User: The target is an OmpH family outer membrane protein from Alphaproteobacteria, possibly a single domain. Its helical site mixes hydrophobic side chains with many charged ones. How can a 65-residue minibinder cover the former while accommodating the latter?

Target: MMKYVFVYFSVMVSACSVLAQEKAEVQALRVCVANLDGIQKPYREKIEDQLAHIAEGFKGEFSTLEASLKKEKSELDAIKQKLQENPKTPEPEGFQQRLKTFEKNVQEALKKEENKRQVLQQMVADVEMKFSEALKEALKEVSNQEGYHLILPRGGVLEAKQSLDCTAQVESRLSLKNDMIFDALKVKNG

Starting binder: MRRRSFFLQVLSILLASPEEAREKLAEFIRENDVSDEEVKRFEKLFEIFYGEGGFGSFKYLLPFR

In silico complex, binder last:
């Protein structure tokens, strides 16, 4: 009778060992939480500020060219009015060529405007792509370096211990990619 | 990055459709929860693009327009 009691105790201890090992394997899951909105905000603000400055620079170039073309148009219009008011006034030498040159210069200005618009469109597309790729790469590198199986955005988490926070790690890794991101915003035909 | 910023969306609107830019900007502001500070930024961006000396300035110099 006593030997059956020792056998049952041995079996129960062995079963508890197996269950403890099973729980340890579940505890190997590694998860962190990152404030992705907080990480991205300063990058969005800097991208926006730089794009606005580029657009303002293009406006400055256009304003200078427009002022020159407006002056020539005013001079040509004054000559046309003088010729219409006094039919016997001889047409200035080269007036027709000057009109053709003005029209050509306006068409070239329109082409420059379209070119700058397309450059800015390409810059927007490139910086969006580079920033998205850089953040994705930063997250992947943090996951690989720290052994995280899952990185969650803080906005999708109601409560988490501070020990799960990897915001600083993601932010630090992303900062190594700043040159790649902001190189997209360098004006190439300045 | 899950979605584009309002600024970049507005910039794309202004760059894509110069003739409709004012209407499309107004529609974007109405259809989205845009803060007053953001509205001021978007109006400044519009002024850069289409104000005096901006994009579209040269077409008014053509004799046939």
């Amino acid at each position: 009778m006593m030997k059956y009691v020792f056998v049952y105790f041995s079996v129960m201890v062995s079963a508890c060992s197996v269950l403890a090992q099973e729980k340890a394997e579940v505890q190997a899951l590694r998860v962190c939480v990152a404030n992705l909105d907080g990480i991205q905000k300063p990058y969005r603000e800097k991208i926006e500020d730089q794009l606005a400055h580029i657009a303002e620079g293009f406006k400055g170039e256009f304003s200078t060219l427009e002022a020159s073309l407006k002056k020539e148009k005013s001079e040509l219009d004054a000559i046309k009015q003088k010729l219409q008011e006094n039919p016997k006034t001889p047409e200035p030498e080269g007036f027709q060529q000057r009109l053709k040159t003005f029209e050509k210069n306006v068409q070239e200005a329109l082409k420059k405007e379209e070119n700058k618009r397309q450059v800015l469109q390409q810059m927007v597309a490139d910086v969006e792509m580079k920033f998205s790729e850089a953040l994705k790469e930063a997250l992947k590198e943090v996951s690989n370096q720290e052994g995280y199986h899952l990185i969650l955005p803080r906005g999708g988490v109601l409560e988490a211990k501070q020990s799960l926070d990897c915001t600083a790690q993601v932010e630090s890794r992303l900062s190594l990619k700043n040159d790649m991101i902001f190189d997209a915003l360098k004006v190439k035909n300045g | 990055m899950r979605r584009r910023s309002f600024f970049l969306q507005v910039l794309s609107i202004l760059l894509a459709s110069p003739e409709e830019a004012r209407e499309k900007l107004a529609e974007f502001i109405r259809e989205n929860d845009v803060s007053d500070e953001e509205v001021k930024r978007f109006e400044k961006l519009f002024e850069i693009f289409y104000g005096e000396g901006g994009f579209g300035s040269f077409k008014y110099l053509l004799p046939f327009r």

Advisor: Burying nonpolar surface generally favors association, while burying an unpaired charge is costly. All structures and binding outcomes here are computed predictions, not measurements. Each variant is compared with the parent sequence, the best design so far.

User: Binder Glu52, in a loop, only grazes target Lys59. What does p.Glu52Tyr do?

Advisor: Predicted binding is essentially unchanged, so the parent sequence stays. Tyrosine brushes target Lys59 and Lys70, probably too lightly to matter.

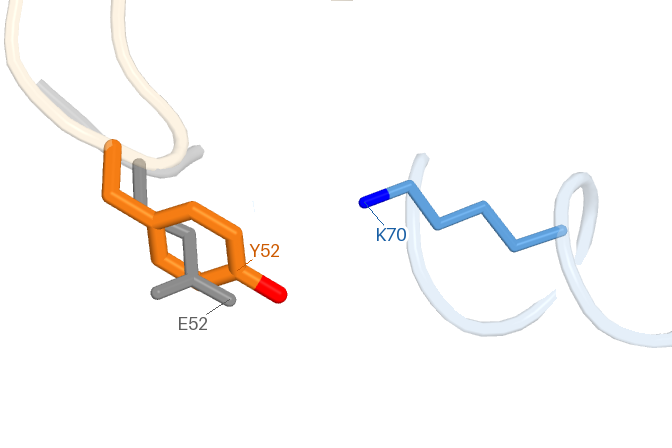
The p.Glu52Tyr change near target Lys70, with the old side chain gray, the new one orange and target residues blue. The close-ups each come from a single predicted structure, whose polar contacts are dashed; a bond that most other predictions lack is treated as absent in the text.

User: Phe49, in the binder's third helix, rests against target Ala55 and Leu120. What about p.Phe49His?

Advisor: It is predicted to weaken binding and is dropped. Histidine hardly reaches either residue, and binder Ser5 loses its hydrogen bond to target Glu48. A smaller, more polar ring seems poorly suited to this nonpolar patch.

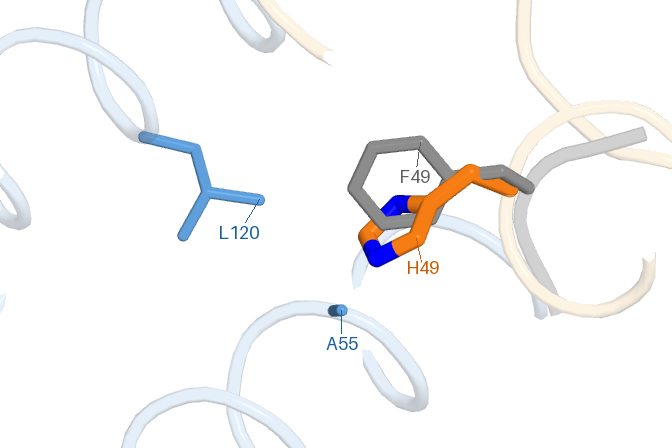
The p.Phe49His change with target Ala55 and Leu120.

User: In the same helix, Glu47 lightly touches target Lys59. And p.Glu47Asp?

Advisor: This is predicted to be harmless, but is not kept. Aspartate gains a backbone hydrogen bond with target Lys59, while binder Phe49 slips off target Ala55, so small gains and losses may cancel.

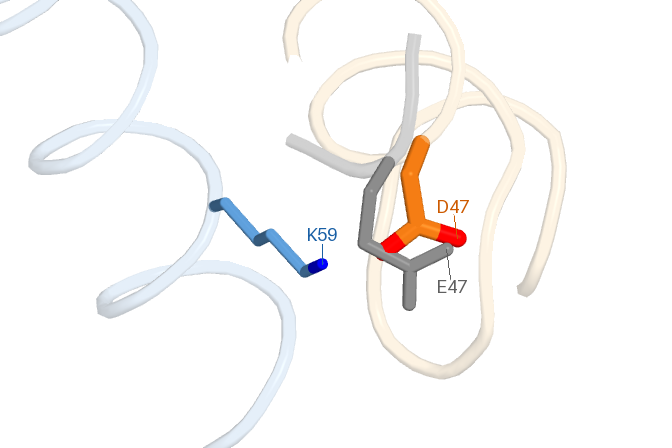
The p.Glu47Asp change beside target Lys59.

User: Phe58, in the binder's fourth helix, sits among target Phe62, Leu65, Glu66, Leu69, Ala109, Leu110 and Glu113. How does p.Phe58Asp fare?

Advisor: Predicted binding is reduced, and the change is discarded. Aspartate makes no lasting target contact, although binder Lys59 gains a salt bridge to target Glu113. A short carboxylate presumably cannot fill a hydrophobic pocket edged with acids.

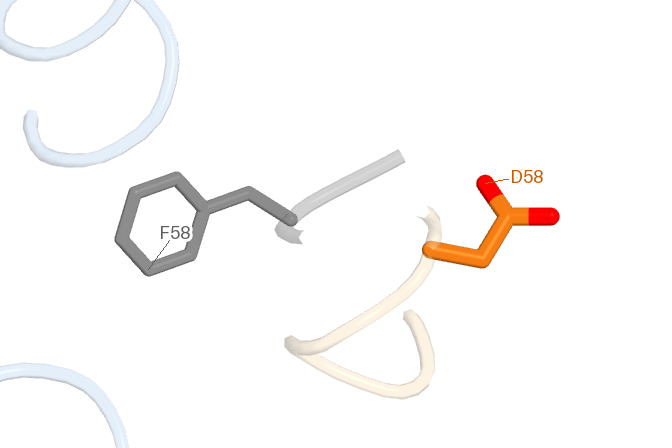
The p.Phe58Asp change, with the old binder overlaid on the new pose and no target residue close enough to draw.

User: Back at binder Phe49, against target Ala55 and Leu120, what happens with p.Phe49Tyr?

Advisor: Predicted binding is weaker, so phenylalanine stays. Tyrosine keeps both contacts, though binder Ser5 again loses its hydrogen bond. Together with histidine, this suggests the patch disfavors polar groups even on an aromatic ring.

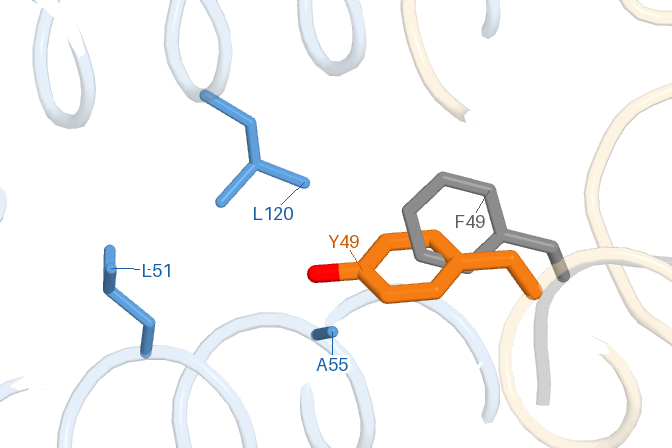
The p.Phe49Tyr change with target Leu51, Ala55 and Leu120.

User: The binder's loop residue Gly53 skims target Lys59, Phe62, Ser63 and Glu66. What follows from p.Gly53Lys?

Advisor: The change is predicted to be harmful and is set aside. Only a faint contact with target Lys59 remains. The loop may need glycine's flexibility, or the two lysines may repel.

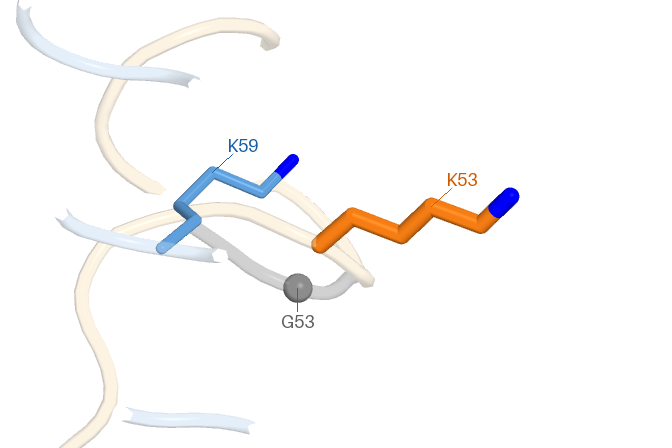
The p.Gly53Lys change near target Lys59, with the old binder overlaid on the new pose.

User: Binder Glu47 grazes target Lys59, and binder Phe49 meets target Ala55 and Leu120. What about p.Glu47Gln/p.Phe49Glu?

Advisor: Together they are predicted to weaken binding, and neither is kept. Glutamine still grazes target Lys59, while glutamate scarcely touches the nonpolar patch. That fits the other results at binder position 49, but the pair's effects cannot be separated.

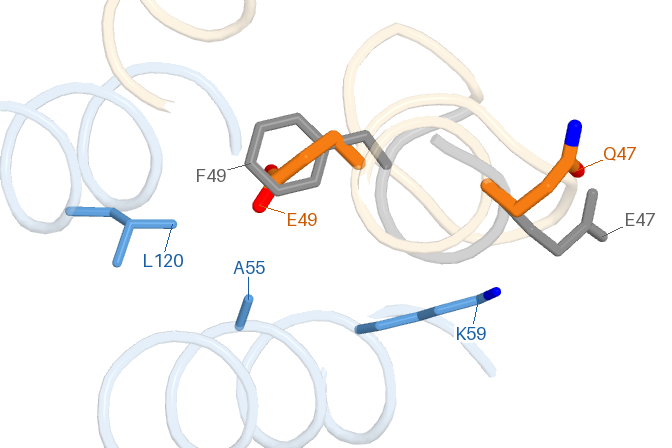
The p.Glu47Gln/p.Phe49Glu changes with target Ala55, Lys59 and Leu120.

User: Leu8, in the binder's first helix, leans on target Glu128. What does p.Leu8Phe do?

Advisor: Predicted binding is greatly improved, and this variant becomes the parent sequence. The ring keeps target Glu128 and reaches Ile47, while binder Phe7 gains packing against target Arg44 and Ile47. The larger side chain likely fills spare hydrophobic space, outweighing a few contacts lost elsewhere.

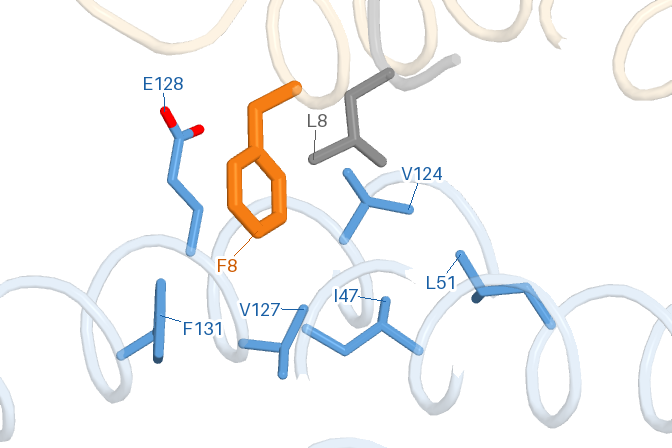
The p.Leu8Phe change among target Ile47, Leu51, Val124, Val127, Glu128 and Phe131.

User: The binder's C-terminal Arg65 has no persistent target contact. And p.Arg65Ser?

Advisor: Predicted binding is about the same, and arginine stays. Serine makes no stable contact either, which probably explains the indifference.

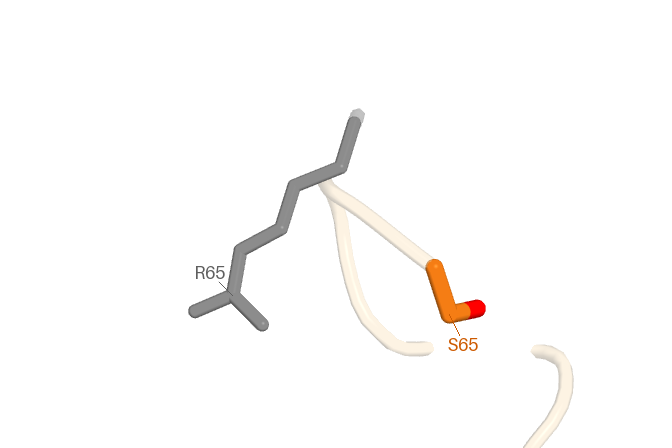
The p.Arg65Ser change, with the old binder overlaid on the new pose and no target residue within drawing range.

User: Ile48, in the binder's third helix, touches target Ala52 and has a backbone hydrogen bond with target Lys59. Binder Phe55, in a loop, lies against target Phe62, Lys116, Arg117 and Leu120. How does p.Ile48Val/p.Phe55Tyr fare?

Advisor: Predicted binding is much weaker, so both are dropped. Valine keeps isoleucine's contacts and adds target Glu56. Tyrosine trades target Phe62 for Glu113 and hydrogen bonds to the backbone of target Arg117. Accommodating the hydroxyl may displace the ring, but neither change is tested alone.

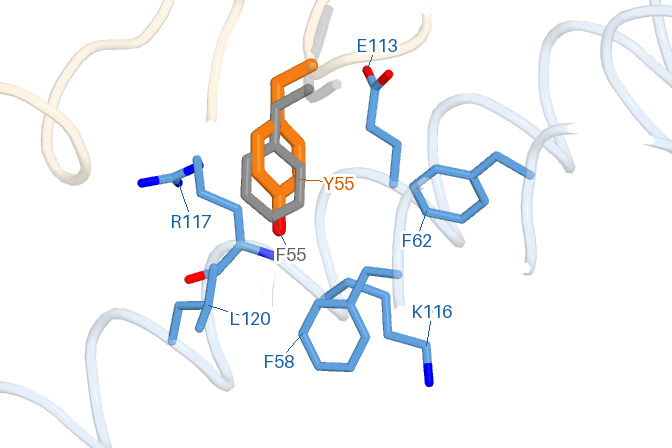
The p.Phe55Tyr change among target Phe58, Phe62, Glu113, Lys116, Arg117 and Leu120.

User: Leu15, in the binder's first helix, contacts target Leu120, Gln121 and Val124, with a backbone hydrogen bond to target Arg117. What about p.Leu15Ile?

Advisor: It is predicted to be harmful, and leucine remains. Isoleucine keeps the same partners, so they do not explain the result. Its branching near the backbone may shift the helix, and elsewhere binder Glu37 comes close to the like-charged target Glu45.

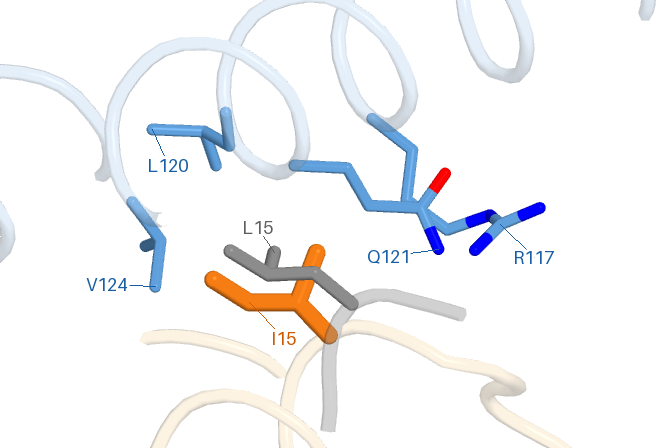
The p.Leu15Ile change with target Arg117, Leu120, Gln121 and Val124.

User: Binder Gly56 makes a backbone hydrogen bond from its loop to target Glu113, and binder Phe58 occupies the pocket around target Phe62, Leu69 and Leu110. What happens with p.Gly56Pro/p.Phe58Tyr?

Advisor: Predicted binding is reduced, leaving the parent sequence in place. Proline, which has no amide hydrogen, loses that bond and meets target Phe62. Tyrosine keeps most of the pocket contacts and hydrogen bonds to the backbone of target Phe62. Either the stiffer loop or the added hydroxyl could be responsible.

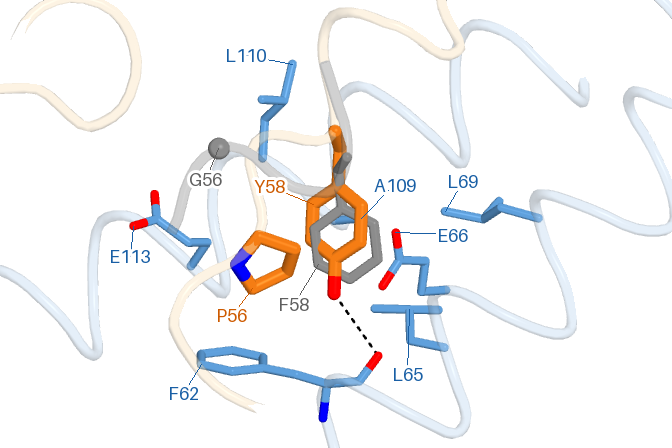
The p.Gly56Pro/p.Phe58Tyr changes with target Phe62, Leu65, Glu66, Leu69, Ala109, Leu110 and Glu113.

User: Arg4, in the binder's first helix, packs against target Glu128 and forms a salt bridge with it. What does p.Arg4Met do?

Advisor: It is predicted to strengthen binding and joins the parent sequence. Methionine instead lies against target Gln40, Arg44 and Phe131, and binder Phe8 gains target Val127. Nonpolar packing here appears to be worth more than the salt bridge.

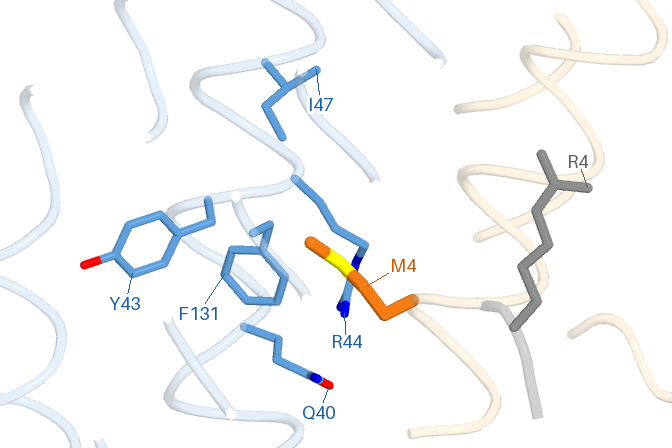
The p.Arg4Met change with target Gln40, Tyr43, Arg44, Ile47 and Phe131, the old binder overlaid on the new pose.

User: Binder Ile48 still touches target Ala52 and keeps its backbone hydrogen bond with target Lys59. And p.Ile48Tyr?

Advisor: Predicted binding is essentially unchanged, so isoleucine stays. Tyrosine preserves both interactions and adds target Glu48. The position seems to have room for a ring without rewarding it.

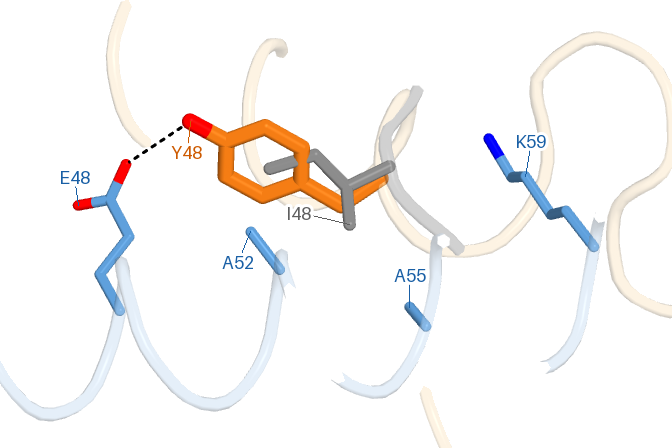
The p.Ile48Tyr change with target Glu48, Ala52, Ala55 and Lys59.

User: The binder's loop residue Gly54 brushes target Lys59, Phe62 and Glu113. Leu61, in its fourth helix, contacts target Leu69, Lys70, Lys73 and Val106. What about p.Gly54Pro/p.Leu61Phe?

Advisor: Predicted binding is stronger, and both are carried forward. Proline settles against target Ala55, Phe58, Lys59 and Phe62. Phenylalanine keeps leucine's partners and adds target Glu66 and Phe102, while binder Lys44 gains a salt bridge to target Glu48. Both changes plausibly bury more nonpolar surface, but neither can be credited alone.

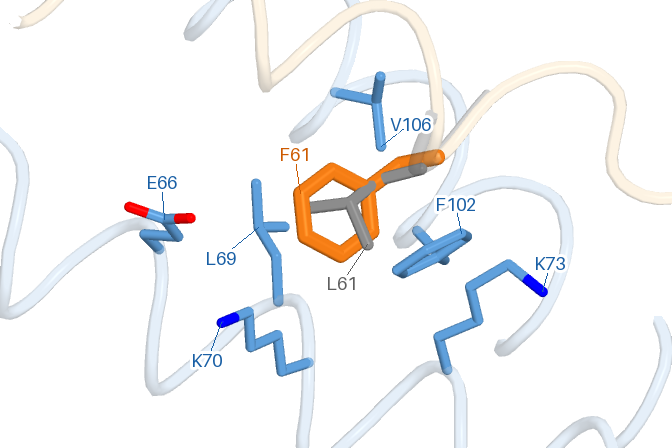
The p.Leu61Phe change among target Glu66, Leu69, Lys70, Lys73, Phe102 and Val106.

User: Which design is best overall?

Advisor: It is the one carrying p.Arg4Met/p.Leu8Phe/p.Gly54Pro/p.Leu61Phe. Its predicted binding is far stronger than the starting binder's, and its interface is modelled with confidence.

Final binder: MRRMSFFFQVLSILLASPEEAREKLAEFIRENDVSDEEVKRFEKLFEIFYGEGPFGSFKYFLPFR

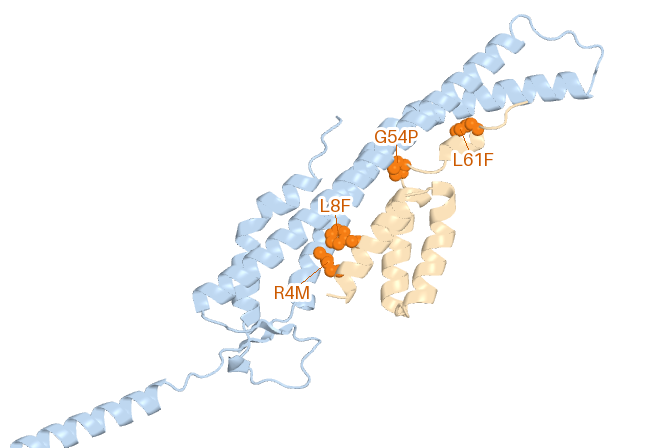
The whole final complex, with the target pale blue, the binder pale orange and side chains that differ from the start as orange spheres.

User: What does this target want from a binder?

Advisor: The predictions favor hydrophobic side chains spread along its helices. In the binder's first helix, that means methionine at 4 near target Phe131, phenylalanine at 8 near target Val127, and leucine at 15 against target Leu120. Further along, they favor binder Phe49 against target Leu120 and binder Phe58 in the pocket around target Leu69 and Leu110. Binder Pro54 and Phe61 are supported as a pair, while Phe55 and Gly56 are worth keeping on the less direct evidence of combined changes.

They disfavor polar groups at binder position 49, aspartate at 58, lysine at 53 and isoleucine at 15. Binder positions 47, 48, 52 and 65 tolerate the single changes tried without gaining from them. Overall, well-fitted nonpolar packing is predicted to help more than an extra hydrogen bond or salt bridge.